A lone phenylalanine sits on a strand at this site, the only aromatic residue among aliphatic, polar and charged neighbours. The target is a JAB domain-containing protein from Candidatus Woesearchaeota, or possibly one domain of it, and the binder is a nanobody. Every structure and binding effect here is computed, so however believable, none is a measurement.

Target sequence: MLKPFSKVVLSSETAEDIAVLAAEAAPREFFSFVGGKVRDGVLRLDGLYYQQYYASEQFATVFHNLPMLNDCQATVHSHPGIARPSAADLHTFGKHGLVHFIIAKPYRIVDLRCFDKQGVPLAFSIERPLRKAY

Starting nanobody: EVQLVESGGGTVQPGGSLRLSCEVSGTTVSKAEVGWDRQAPGKQRELVATINSDGDIDYADSVKGRFAISRDKDKNTVYLEMNNLKPEDTAVYYCDVFSFSGDLTTAEYSWGQGTQVTVSS

Modelled complex:
Amino acid sequence: MLKPFSKVVLSSETAEDIAVLAAEAAPREFFSFVGGKVRDGVLRLDGLYYQQYYASEQFATVFHNLPMLNDCQATVHSHPGIARPSAADLHTFGKHGLVHFIIAKPYRIVDLRCFDKQGVPLAFSIERPLRKAY
Amino acid sequence: EVQLVESGGGTVQPGGSLRLSCEVSGTTVSKAEVGWDRQAPGKQRELVATINSDGDIDYADSVKGRFAISRDKDKNTVYLEMNNLKPEDTAVYYCDVFSFSGDLTTAEYSWGQGTQVTVSS
Repeated sequence: MLKPFSKVVLSSETAEDIAVLAAEAAPREFFSFVGGKVRDGVLRLDGLYYQQYYASEQFATVFHNLPMLNDCQATVHSHPGIARPSAADLHTFGKHGLVHFIIAKPYRIVDLRCFDKQGVPLAFSIERPLRKAY
Repeated sequence: EVQLVESGGGTVQPGGSLRLSCEVSGTTVSKAEVGWDRQAPGKQRELVATINSDGDIDYADSVKGRFAISRDKDKNTVYLEMNNLKPEDTAVYYCDVFSFSGDLTTAEYSWGQGTQVTVSS
């Protein structure tokens, strides 16, 4: 079964917001849904939703039932250590989203990592959001 | 293009030692995050060890004190020294390299084909 996309693009503004919010939340774990959808084989991600919530088993269960998640095709959360998914992260990754970001201390943009639902690392680009044609 | 070639796997008895090597081309190991993952049959892929671009080293709890990661800047090679091996260390071991492009617009990740480590009595 083919993935619905071959490329992942994260807006520069969203990457900057993730870095700031993850650093401000530390030592607490930061979690957010990331807005976006696939268009022409490219998963374009822009905007953070529900960044006020704490990532946990209960939190992941609550978001599983939220009716607006179909416009949020990615997640992001922070680790104080290694930017690789835990077993618990992989369980959560399987419930919703096409890709999942982890940002690790010291929470710079270069500390972002992207993974698929199975925890396989993915390449991604950081770009300014595309302007819509008039 | 980044290419990685793992070697040094094999079969050993419990308590034995192995040294894995990963020759990297297409990027510089001293300026990237490098590491080793493993995956056993029927289990999830897990981190074993990393060295980030700042030189900070991290290990999975299950291997601390037994495994040592290092890199050789002159040979552009990453190593994993594995000591006091246990049956639960049996897995395919993957070398990996992660870096951002110089203009910080592209995150790149590469990993090799893996090398089998088998610990059996």

Numbering is sequential along each chain and follows no antibody scheme. All substitutions are in the nanobody, and each round modifies the running best, initially the starting design.

## Round 1

The starting design has no dependable pose, so its contacts are unknown. What do F100->K and Y109->H in CDR3 do?

Prediction: The pair is harmful. The variant cannot be placed reliably either, leaving no contacts to explain why.

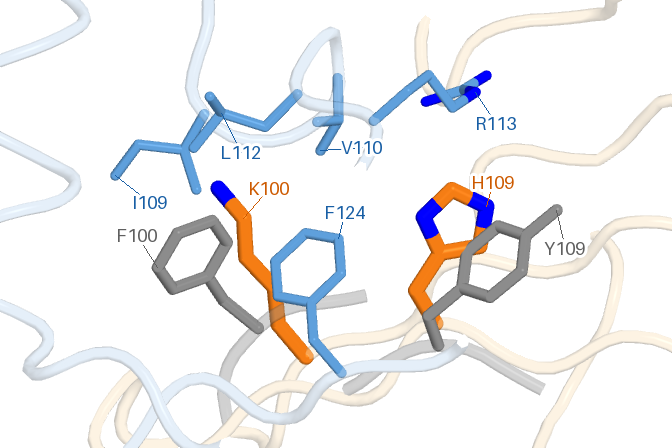
F100->K and Y109->H near target V110, R113 and F124, with the old binder laid onto the new pose (old side chains gray, new orange, target residues blue). Only one of the repeated predictions is pictured each time, with dashes for its possible hydrogen bonds; the text counts only contacts that most of the models share.

## Round 2

How do two larger, hydrophobic replacements fare, D54->W in CDR2 and T105->L in CDR3?

Prediction: The modelled interface deteriorates, and the pose stays too uncertain to suggest a cause.

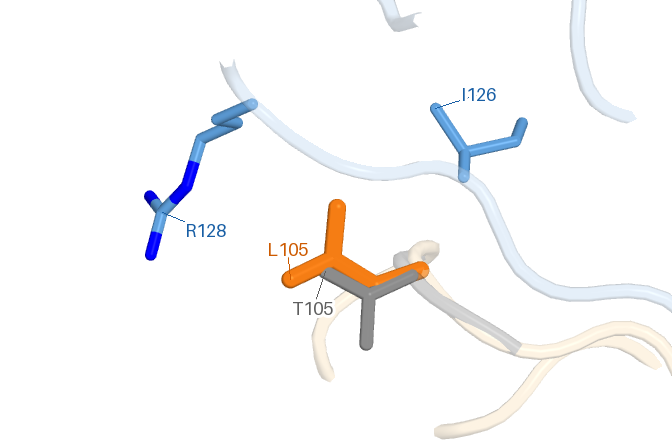
T105->L with target I126 and R128.

## Round 3

What follows when CDR3 gains a charge through F98->E and bulk through A107->L?

Prediction: This too is harmful, again without a trustworthy pose.

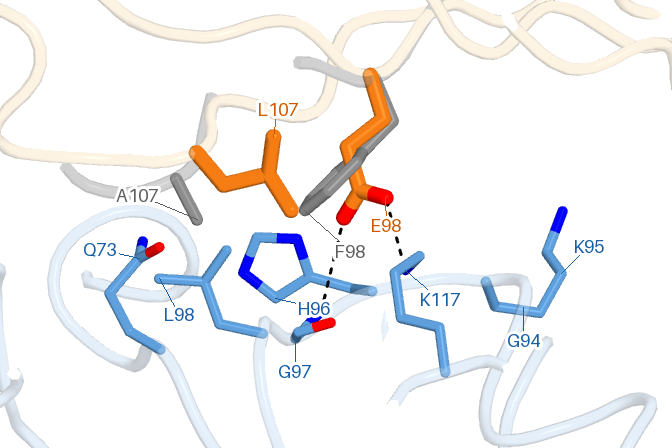
F98->E and A107->L with target K95, H96 and L98, the old binder laid onto the new pose.

## Round 4

D58->A removes a CDR2 charge, and F100->L removes a CDR3 ring. What is the effect?

Prediction: The modelled interface deteriorates, for reasons the unsettled pose cannot reveal.

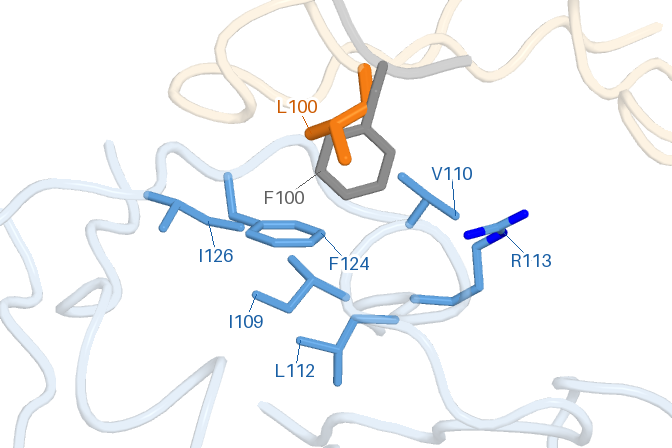
F100->L with target V110, F124 and I126.

## Round 5

E33->D shortens an acid in CDR1, while D96->E lengthens one in CDR3. Does it matter?

Prediction: The exchange is harmless but brings no clear gain or reliable pose. The starting design remains the running best.

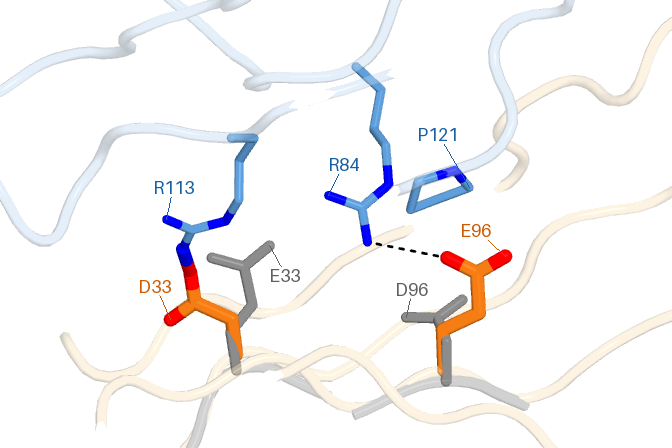
E33->D and D96->E with target R84, R113 and P121.

## Round 6

What happens in CDR3 when F100->W enlarges one ring and Y109->T removes another?

Prediction: The modelled interface improves greatly, and both substitutions are carried forward. A definite pose emerges. W100 lies against target V110, F124 and I126 and hydrogen-bonds to the V110 backbone, while T109 meets target P121, L122 and A123. Tryptophan plausibly suits this patch because it combines a broad hydrophobic face with an NH donor, though the two substitutions share the credit.

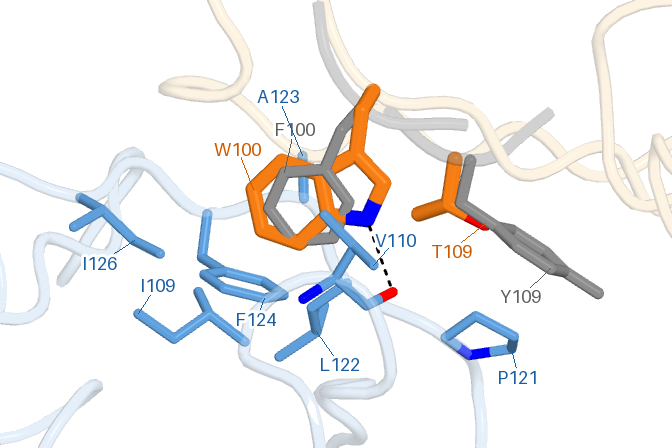
F100->W and Y109->T with target V110, P121, A123, F124 and I126.

## Round 7

Binder D54 has no consistent partner, and T105 forms a backbone hydrogen bond with target I126. What do D54->Y and T105->K bring?

Prediction: Together they are very harmful. Y54 rests against target R108 and hydrogen-bonds to it, and K105 keeps the backbone bond, so the contacts do not account for the loss.

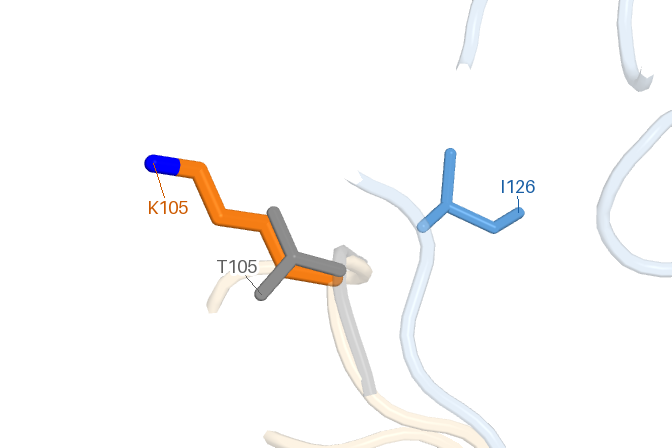
T105->K with target I126.

## Round 8

What if D54->Y comes instead with D58->H, at a CDR2 position touching target I82?

Prediction: This pairing is helpful and becomes the running best. Y54 makes the same contacts with target R108, and H58 stays against I82. An aromatic ring can lie along an arginine, and histidine may suit a nonpolar neighbour better than aspartate does. Since Y54 appears in both rounds, T105->K is the likelier culprit in round 7.

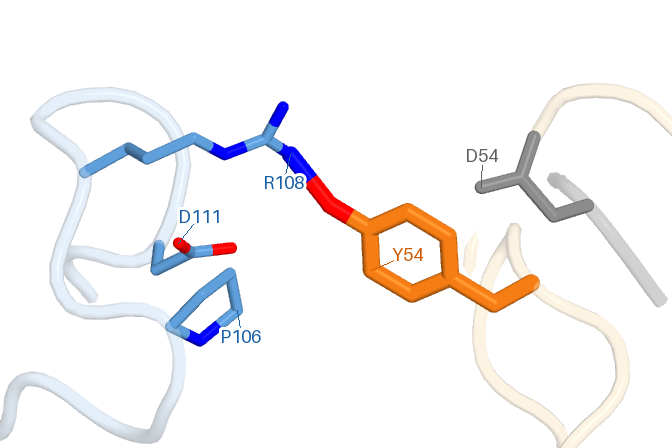
D54->Y with target P106, R108 and D111.

## Round 9

Binder H58 touches target I82, and T109 touches target P121, L122 and A123. What comes of reverting both, with H58->D and T109->Y?

Prediction: The modelled interface deteriorates. D58 still meets I82, but Y109 keeps only P121. Framework residues Q44 and W111 also lose touch with target L90 and V120, respectively. Tyrosine may be too bulky to sit close here, although the restored acid could also contribute.

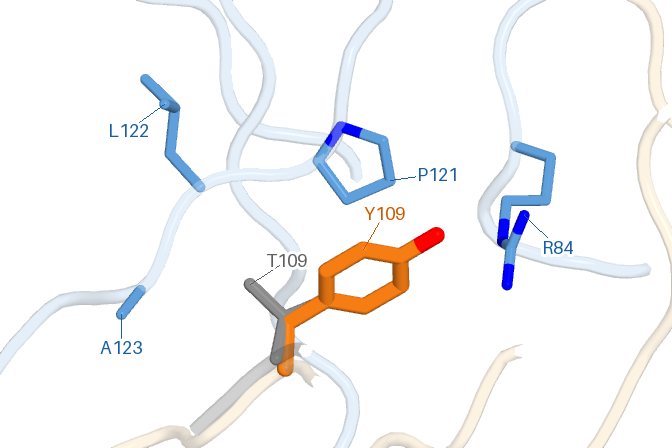
T109->Y with target P121, L122 and A123.

## Round 10

Binder W100 covers the hydrophobic patch and bonds to the target V110 backbone, while T105 pairs with target I126. How do W100->F and T105->I fare?

Prediction: They are very harmful. F100 touches the same residues but cannot donate the hydrogen bond, a plausible cause of the loss. I105 retains its backbone bond, yet its side chain may share the blame. New contacts from Y54 to target D111 and F98 to target F124 do not compensate.

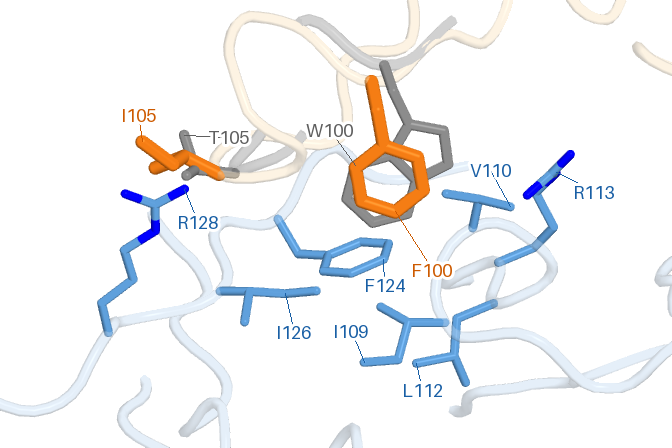
W100->F and T105->I with target V110, F124 and I126.

## Round 11

Binder F98 leans on target R113, and W100 on target V110, F124 and I126. What results from F98->E with W100->L?

Prediction: The modelled interface deteriorates sharply, and the pose becomes unreliable. Glutamate might seem a good partner for arginine, but losing both rings probably removes too much contact surface.

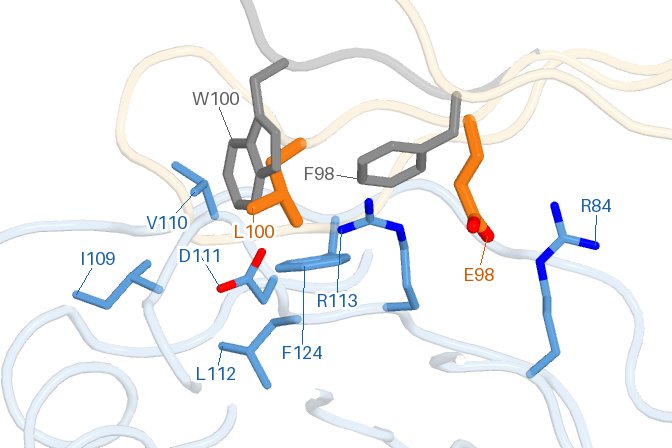
F98->E and W100->L with target V110, R113 and F124, the variant laid onto the earlier design's pose.

## Round 12

Binder Y54 engages target R108, while A107 touches target F124 and bonds to its backbone. What do Y54->N and A107->Y change?

Prediction: The pair is harmful. N54 finds no lasting partner. Y107 keeps the F124 contacts and adds packing and a hydrogen bond with target R113, but F98 loses that arginine, suggesting competition between the rings. Despite some gains elsewhere, D96 also loses its salt bridge to target R84, and T109 its contact with target A123.

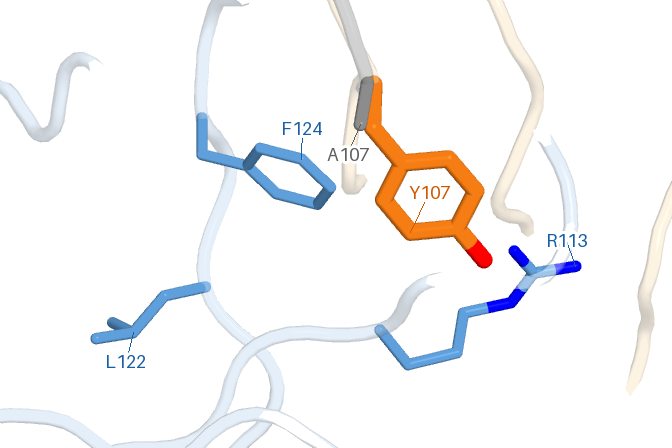
A107->Y with target R113, L122 and F124.

## Round 13

Binder E33 forms salt bridges with target R84 and R113, and F98 rests on R113. Can E33->V with F98->D move the acid from CDR1 to CDR3?

Prediction: The move is very harmful, and no dependable pose remains. An aspartate at 98 apparently cannot replace both the original acid and the ring.

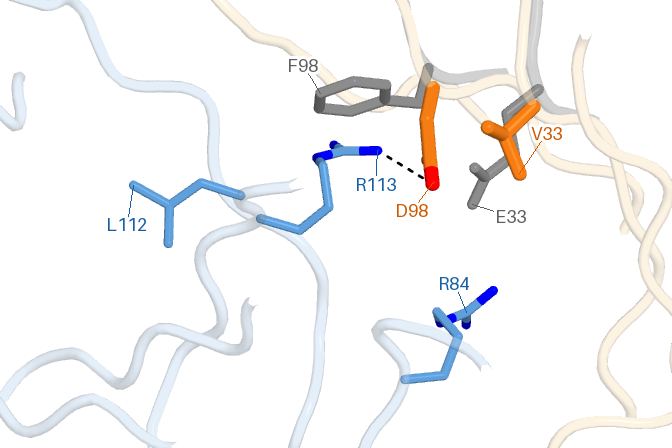
E33->V and F98->D with target R84, L112 and R113.

## Round 14

Binder T50 in CDR2 only grazes target R84, whereas D96 forms a salt bridge with it. What follows from T50->Q and D96->R?

Prediction: The modelled interface improves, and both substitutions join the running best. Q50 reaches target I82. Binder Y54, W100 and T106 gain contacts with target D111, I109 and S125, respectively, the last a hydrogen bond.

However, R96 puts like charge near R84, the E33 bridge to R84 disappears, and Q44 and L104 lose target L90 and V110. A shift in fit may outweigh these costs, but nothing shows that R96 itself helps.

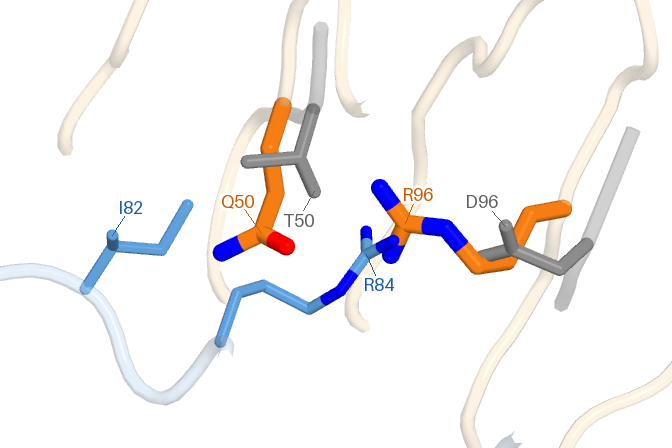
T50->Q and D96->R with target I82 and R84.

## Round 15

Binder F98 lies against target R113, while D103 in CDR3 has no regular partner. What do F98->T and D103->L do?

Prediction: The modelled interface deteriorates badly. T98 still touches R113, and L103 finds no steady contact. Losing a flat ring beside the arginine could explain this, as could leaving a leucine exposed.

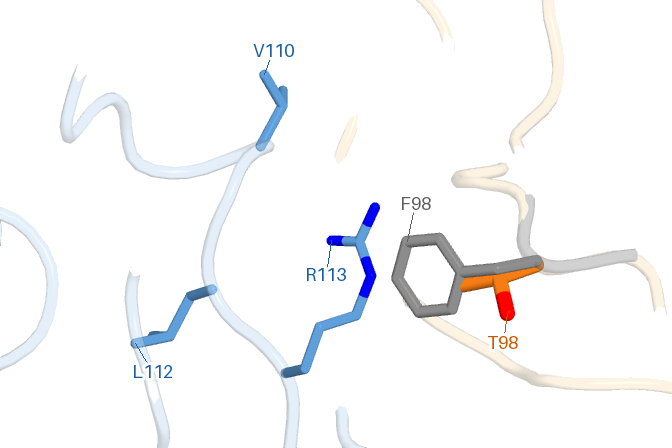
F98->T with target V110, L112 and R113.

## What the target wants

The best design overall comes from round 14, carrying T50->Q, D54->Y, D58->H, D96->R, F100->W and Y109->T. Its interface is confidently modelled and predicted to be far better than the start.

Final nanobody: EVQLVESGGGTVQPGGSLRLSCEVSGTTVSKAEVGWDRQAPGKQRELVAQINSYGDIHYADSVKGRFAISRDKDKNTVYLEMNNLKPEDTAVYYCRVFSWSGDLTTAETSWGQGTQVTVSS

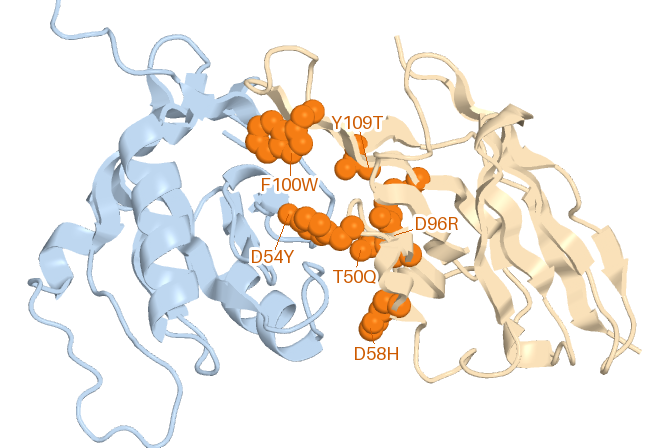
The whole final complex, with the target pale blue, the binder pale orange and side chains that differ from the start as orange spheres.

The predictions favor a CDR3 with tryptophan at 100, covering target I109, V110, F124 and I126 and bonding to the V110 backbone. Binder T105 and A107 pair with the target strand at I126 and F124, and T106 bonds to target S125. Compact residues appear to suit 105, 107 and 109, the last beside target P121.

Target R113 is met by an acid at binder 33 and a ring at 98, and target R84 by framework D37 and L47. In CDR2, the predictions favor glutamine at 50 and histidine at 58 against target I82, plus tyrosine at 54, which ends up touching target P106 and hydrogen-bonding to target D111.

They argue against removing the rings at 98 and 100, dropping the acid at 33, or enlarging 105, 107 and 109. Because substitutions always come in pairs, each of these preferences remains an inference.